# Nanobody design against inorganic pyrophosphatase Ppa

The target was inorganic pyrophosphatase Ppa from Sediminispirochaeta.

Target sequence: MSIRKYLEAQPIFQMASYDFREERTRDSVIFSGSPRRHPYDQEKMLLIVDPSGEATHFLEFLIADVAFFEALPNIVTGDGKAIPMARIWIPKGRLGIEYTPFEVADPPKHFSSIDRLNEIVNGYDR

Starting nanobody, numbered sequentially along the chain: QVQLVESGGGLVQAGGSLRLSCAASGFTISNSQVWWYRQAPGKEREWVAAISPGRDYTWYADSVKGRFTISRDNAKNTVYLQMNSLKPEDTAVYYCNVQNLLSDEGIGDYWGQGTQVTVSA

The predicted pose of the binder on its target:
């Protein structure tokens, strides 16, 4: 069973949104994640990709660049909290910024850019 | 309290015009995706027009393209549906649906109670 066939069995509202979504996809790219307010710019939003995972990253867009969105089923965490999820359409040619948070730690032994890192923080290495 | 109130419906002759309003209170419509739907007696609810959270994007069902215009006035927290060149087949109860992408409780989804539009031949 294809996922399209499963989605077509959904309530009428979801079917109407699906048809509307196809009209919009001609010039847009789809992103999925958990939408959040931007922490300091009310004209922007964040989309948290893989919000329950260990390699969480997020995308930043202008809210004005969201052409369309639809709700997805919430992700329920192990402690029963619901994480809101959405699919958003962003027109091609618009700007997004990707942020990948990481824990500051020692570089791995086989990190291919270790020489460059040491060069940048020259006083730290020496 | 969250409320959506549609207004502007009524009886009009074919070829006439009406402007529907969908006024929001208790939340801000500026970051919302707004849909107009209609439902005639004995028929399924159908999508008519939509406006994106971004102000650049509007969409229309084929049956109303060129006749209907959706717009938003953020200062009045209101969305409009301007309906021109009305036909008897446009007779229906018109509903606005407002979806807010950035609600504190997840994605908001609000419906109005509807406003009747009747187009006489």
């Amino acid at each position: 069973m294809s996922i399209r066939k499963y989605l077509e069995a959904q309530p009428i509202f979801q079917m109407a949104s699906y048809d509307f979504r196809e009209e919009r996809t001609r010039d847009s790219v789809i992103f999925s994640g958990s939408p959040r307010r931007h922490p300091y710019d009310q004209e922007k939003m964040l989309l948290i990709v893989d919000p329950s995972g260990e390699a969480t990253h997020f995308l930043e867009f202008l809210i004005a660049d969201v052409a369309f969105f639809e709700a997805l089923p919430n992700i329920v965490t192990g402690d029963g909290k619901a994480i809101p999820m959405a699919r958003i359409w962003i027109p091609k040619g618009r700007l997004g910024i990707e942020y990948t948070p990481f824990e500051v730690a020692d570089p791995p032994k086989h990190f291919s850019s270790i020489d460059r890192l040491n060069e940048i923080v020259n006083g730290y290495d020496r | 309290q969250v409320q959506l109130v549609e207004s502007g419906g009524g009886l009009v002759q074919a070829g006439g015009s009406l402007r529907l309003s969908c006024a929001a209170s208790g939340f801000t419509i500026s970051n919302s995706q707004v849909w107009w739907y209609r439902q005639a007696p004995g028929k399924e609810r159908e999508w008519v027009a939509a406006i994106s959270p971004g102000r650049d994007y509007t969409w229309y069902a084929d049956s109303v393209k060129g006749r209907f215009t959706i717009s938003r006035d953020n200062a009045k927290n209101t969305v409009y549906l301007q309906m021109n060149s009305l036909k008897p087949e446009d007779t229906a109860v018109y509903y606005c649906n407002v979806q807010n992408l950035l609600s504190d409780e997840g994605i908001g989804d609000y419906w109005g109670q509807g406003t009747q539009v009747t187009v006489s031949a």

Every structure and binding outcome here is a computed prediction, not a measurement.

## Mutant 1: Gln33 to Arg

Changing Gln33 to Arg in CDR1 gave a mutant that underperformed the baseline, initially the starting nanobody, in silico. The glutamine had rested against target Phe68 and Phe69 and hydrogen-bonded to the Phe69 backbone. The mutant could not be placed reliably, leaving the cause unclear.

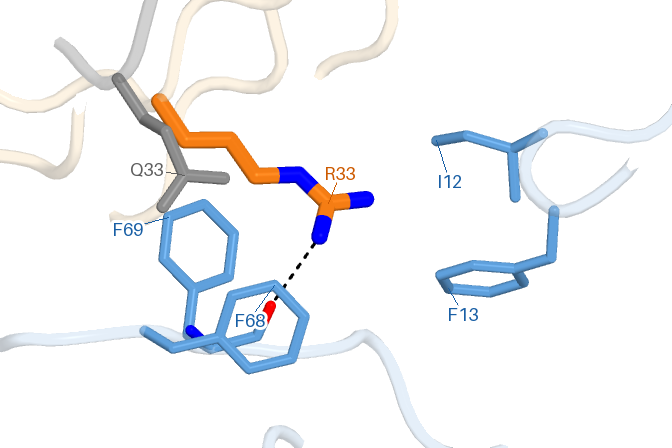
Gln33 to Arg near target Phe68 and Phe69, with the old side chain gray, the new one orange and target residues blue. The close-ups each come from a single predicted structure, whose polar contacts are dashed; only those that persist from model to model count as bonds in the text.

## Mutant 2: Glu105 to Asp

With Glu105 changed to Asp in CDR3, the mutant matched the baseline in silico and was not kept. Neither acid engaged the target consistently, which probably explains why shortening it mattered little.

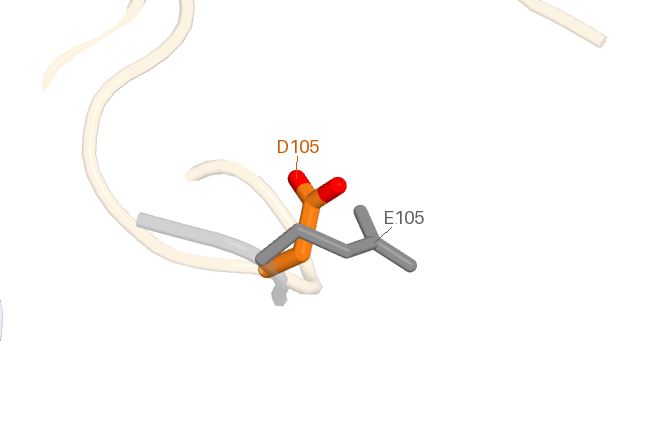
Glu105 to Asp, with no target residue near enough to draw.

## Mutant 3: Pro53 to Phe, Gly106 to Ser

Pro53 to Phe in CDR2, combined with Gly106 to Ser in CDR3, underperformed badly in silico. The proline had fitted against target Val66 and Phe69, while the glycine grazed target Pro84. No dependable binding mode emerged. Crowding by the new ring was plausible, but either change could have been responsible.

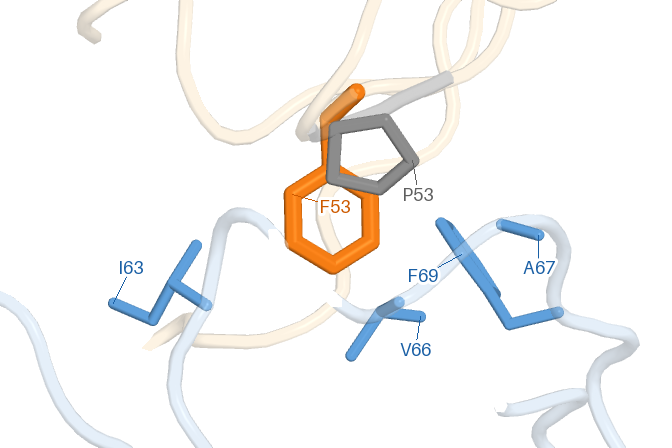
Pro53 to Phe beside target Val66, Ala67 and Phe69.

## Mutant 4: Ser52 to Phe

Ser52 to Phe, in CDR2, underperformed by a wide margin in silico. The small serine had sat against Ala67 on a target strand, and the mutant had no trustworthy placement. There was probably too little room for a ring.

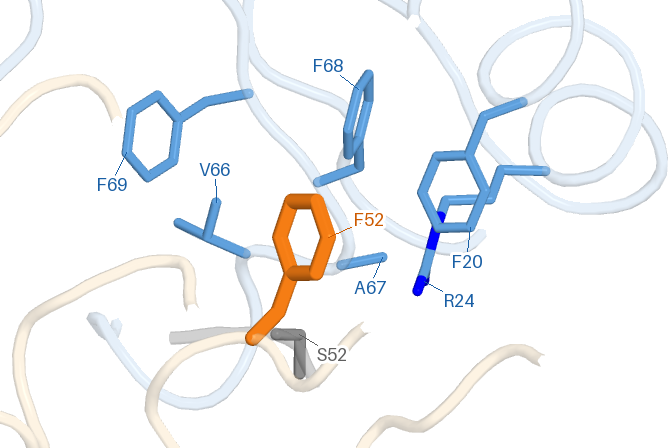
Ser52 to Phe, overlaid on the baseline pose near target Arg24, Ala67 and Phe68.

## Mutant 5: Trp35 to Phe

The CDR1 change Trp35 to Phe performed on a par with the baseline in silico, so tryptophan stayed. Both rings contacted target Phe20 and Phe68, suggesting that the smaller one sufficed for this aromatic patch.

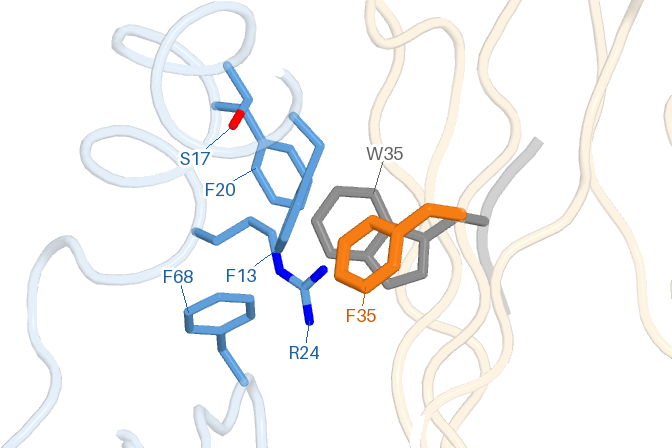
Trp35 to Phe near target Phe20 and Phe68.

## Mutant 6: Ser52 to Glu

When Ser52 was changed to Glu, the mutant heavily underperformed in silico. Serine's fit against target Ala67 again gave way to an unresolved complex. Glutamate and phenylalanine differ in chemistry but are both larger than serine, so size was the likeliest shared problem.

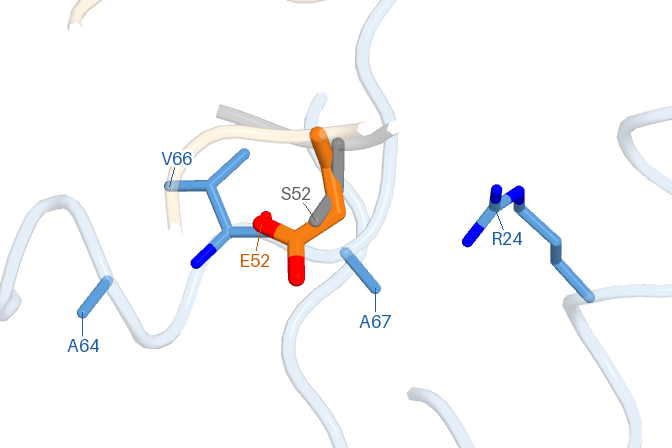
Ser52 to Glu, overlaid on the baseline pose near target Arg24, Val66 and Ala67.

## Mutant 7: Leu101 to Glu, Asp104 to Glu

Two CDR3 changes, Leu101 to Glu and Asp104 to Glu, together underperformed in silico. Leu101 had nestled among target Pro35, Met45, Phe69 and Ile88, and Asp104 had formed a salt bridge with target Arg37. In the repositioned mutant, Glu101 took over that bridge and Glu104 had no lasting partner. Binder Leu102 lost target Ile63, and binder Ile107 traded target Ala86 for Phe69. The replacement bridge apparently could not compensate for the lost hydrophobic contacts.

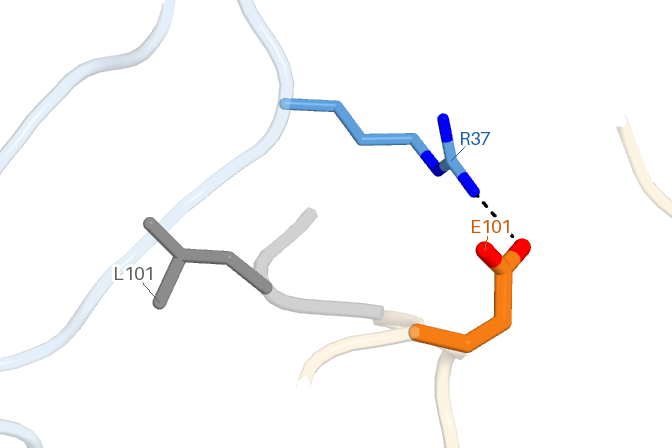
Leu101 to Glu near target Arg37, with the baseline binder overlaid on the new pose.

## Mutant 8: Asn100 to Asp

Asn100 to Asp, in CDR3, outperformed in silico and became the new baseline. Both residues only brushed target Phe69, and binder Ala50 lost its contact with target Phe20. The contacts did not explain the gain.

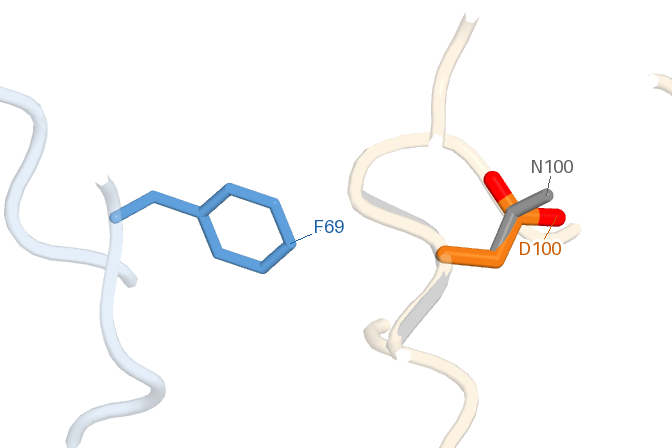
Asn100 to Asp near target Phe69.

## Mutant 9: Pro53 to Gly, Gly106 to Asp

Pairing Pro53 to Gly with Gly106 to Asp produced a mutant that underperformed the Asp100 baseline in silico. Gly53 gave up proline's contacts with target Val66 and Phe69, while Asp106 only skimmed target Asn74 and Pro84. The nanobody moved, separating its Ser52 from target Ala67 and its Tyr57 from target Pro91. Proline's compact, rigid ring may have steadied CDR2, although both mutants that replaced it also altered Gly106.

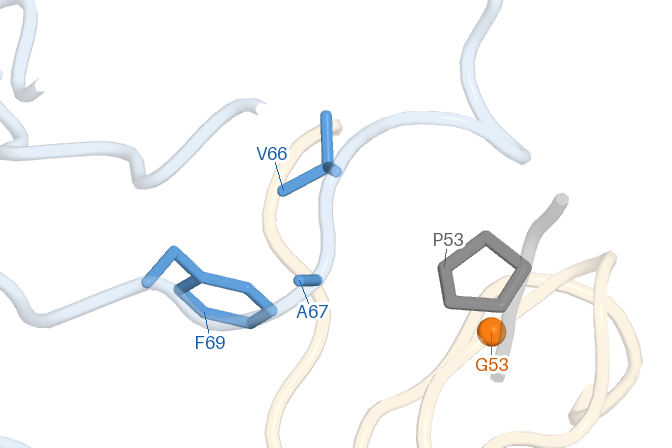
Pro53 to Gly beside target Val66, Ala67 and Phe69.

## Mutant 10: Leu101 to Phe, Ile107 to Ser

The CDR3 combination of Leu101 to Phe and Ile107 to Ser underperformed in silico. Phe101 retained target Pro35, Met45 and Phe69 but reached Val66 instead of Ile88. Where Ile107 had covered target Pro35, Ala71 and Ala86, serine made only glancing contact with Phe69 and Ala71. Binder Pro53 also lost target Phe69, and binder Asp104 lost its bridge to target Arg37. Poorer hydrophobic coverage was a likely cause, though the two effects could not be separated.

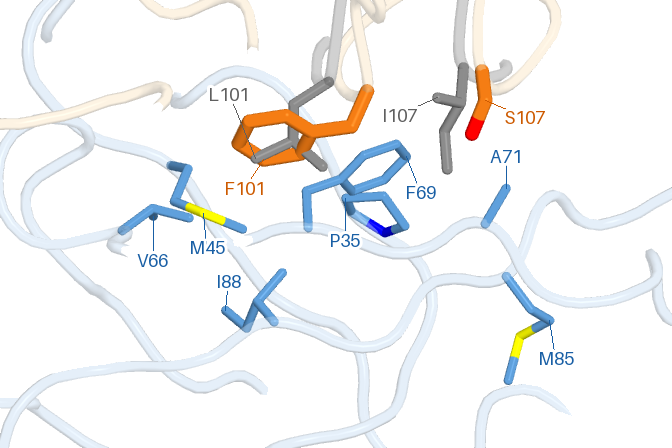
Leu101 to Phe and Ile107 to Ser among target Pro35, Met45, Phe69, Ala71 and Ile88.

## Mutant 11: Gln33 to Arg

On the Asp100 baseline, Gln33 to Arg underperformed severely in silico. Arginine preserved the contacts with target Phe68 and Phe69, including the backbone hydrogen bond, but the nanobody settled in a different position. The local contacts did not account for the drop.

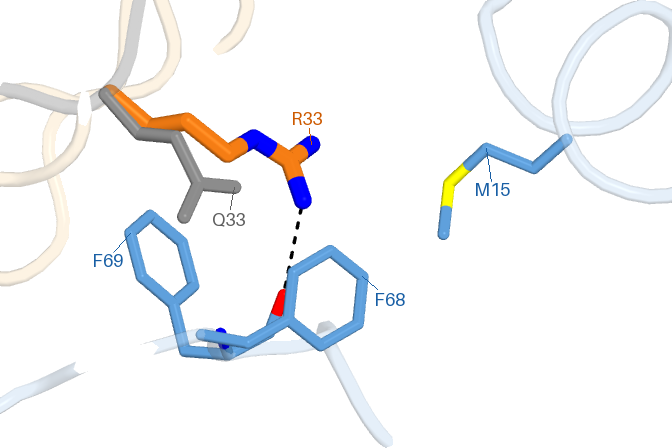
Gln33 to Arg near target Met15, Phe68 and Phe69, with the baseline binder overlaid on the new pose.

## Mutant 12: Ser30 to Lys, Ser32 to Met

Ser30 to Lys and Ser32 to Met, both in CDR1, jointly outperformed in silico and were carried forward as the baseline. Ser30 had scarcely reached target Ile63, whereas the long, positive lysine formed a salt bridge with Glu43 in a target loop. Position 32 had no persistent target contact before or after. The bridge was the more visible explanation, but neither change was tested alone.

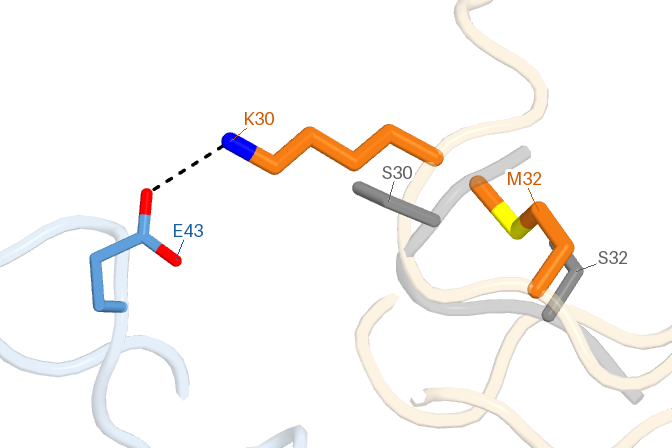
Ser30 to Lys and Ser32 to Met, shown with target Glu43.

## Mutant 13: Gln33 to Arg

With Lys30, Met32 and Asp100 in place, Gln33 to Arg drew level with the baseline in silico and was not adopted. Arginine kept its contact and backbone hydrogen bond with target Phe69 but lost Phe68. Binder Asn31 gained a hydrogen bond to target Glu43, while binder Tyr57 lost one to target Arg94. Target Arg37 switched its salt bridge from binder Asp104 to Asp100 and gained contact with binder Leu102. These exchanges may have cancelled out; arginine's cost seemed to depend on the surrounding sequence.

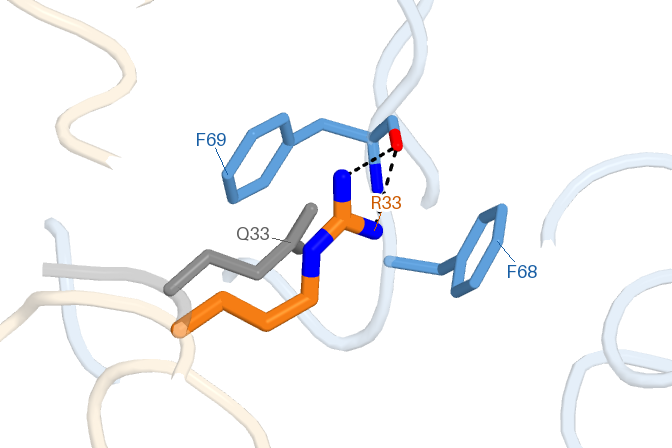
Gln33 to Arg beside target Phe68 and Phe69.

## Mutant 14: Gln33 to Gly, Leu102 to Ile

A mutant carrying Gln33 to Gly in CDR1 and Leu102 to Ile in CDR3 greatly underperformed in silico. Glycine lost the hydrogen bond and target Phe68, keeping only a faint contact with Phe69. Ile102 lay against target Arg36 and Arg37 and retained its backbone hydrogen bond to Arg37, but lost leucine's contacts with Pro35, Met45 and Ile63. The nanobody also moved, and its Trp59 left target Arg24. Either the missing side chain or isoleucine's branching close to the backbone could have spoiled the fit.

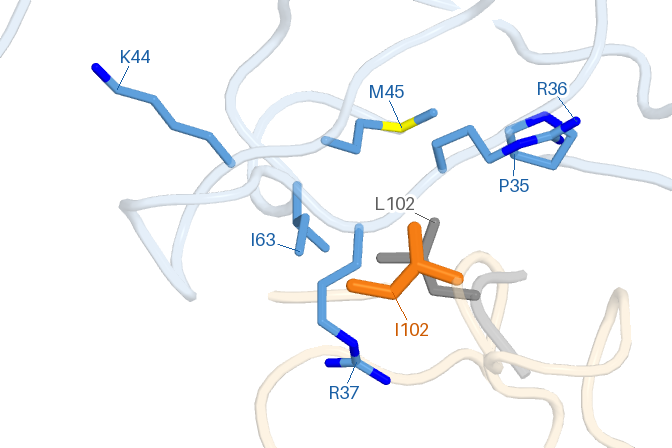
Leu102 to Ile among target Pro35, Arg36, Arg37, Met45 and Ile63.

## Mutant 15: Ile107 to Ser

On its own, Ile107 to Ser underperformed in silico. Isoleucine had covered target Pro35 and Ala71 in this baseline, while the small, polar serine held no stable contact. Binder Arg55 newly met target Arg94, evidently without making up the loss. This isolated change supported a hydrophobic role for position 107.

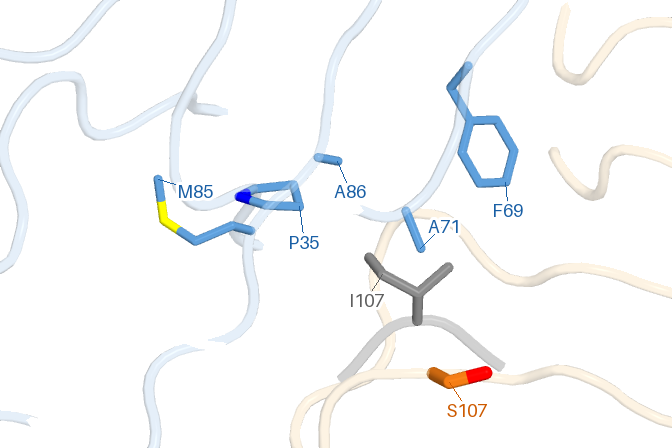
Ile107 to Ser near target Pro35, Ala71 and Ala86.

## Mutant 16: Gln99 to Tyr, Leu101 to Ala

Gln99 to Tyr together with Leu101 to Ala, both in CDR3, underperformed sharply in silico. Both original residues had contacted target Phe69, and leucine had also reached Pro35, Met45 and Ile88. The mutant's placement was too uncertain to interpret. Alanine may have left a cavity, or tyrosine may have crowded the site.

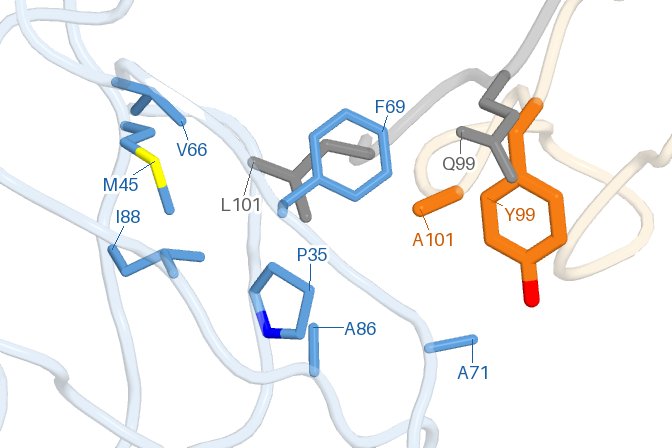
Gln99 to Tyr and Leu101 to Ala, overlaid on the baseline pose near target Pro35, Met45, Phe69 and Ile88.

## What the predictions favored

The best design was mutant 12, carrying Ser30 to Lys, Ser32 to Met and Asn100 to Asp. It far outperformed the starting nanobody in silico, with moderate confidence in its predicted interface.

Final sequence: QVQLVESGGGLVQAGGSLRLSCAASGFTIKNMQVWWYRQAPGKEREWVAAISPGRDYTWYADSVKGRFTISRDNAKNTVYLQMNSLKPEDTAVYYCNVQDLLSDEGIGDYWGQGTQVTVSA

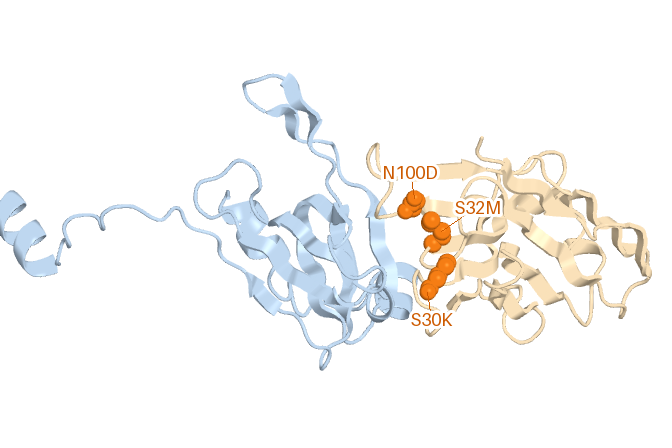
The final complex, with the target pale blue, the binder pale orange and side chains that differ from the start as orange spheres.

The predictions favored hydrophobic coverage of the target's strands: binder Leu101 and Leu102 around target Pro35 and Met45, and binder Ile107 over target Pro35 and Ala71. Binder Gln33, Pro53 and Gln99 surrounded target Phe69, with Gln33 bonding to its backbone. Binder position 35 accepted either tested aromatic against target Phe68, while position 52 appeared to need a small residue opposite target Ala67.

Around this core, the favored design paired binder Lys30 with target Glu43 and binder Asp104 with target Arg37. Binder Asp100 helped for unclear reasons. Binder Tyr57 hydrogen-bonded to target Arg94, and binder Lys65 bridged to target Glu23, which also lay near the like charge of binder Asp62; none of these three binder positions was varied.

The clearest things to avoid were larger residues at binder position 52, serine at 107, and arginine at 33, which at best broke even. Replacing binder Pro53, Leu101 or Leu102 was also disfavored, although that evidence came only from paired changes.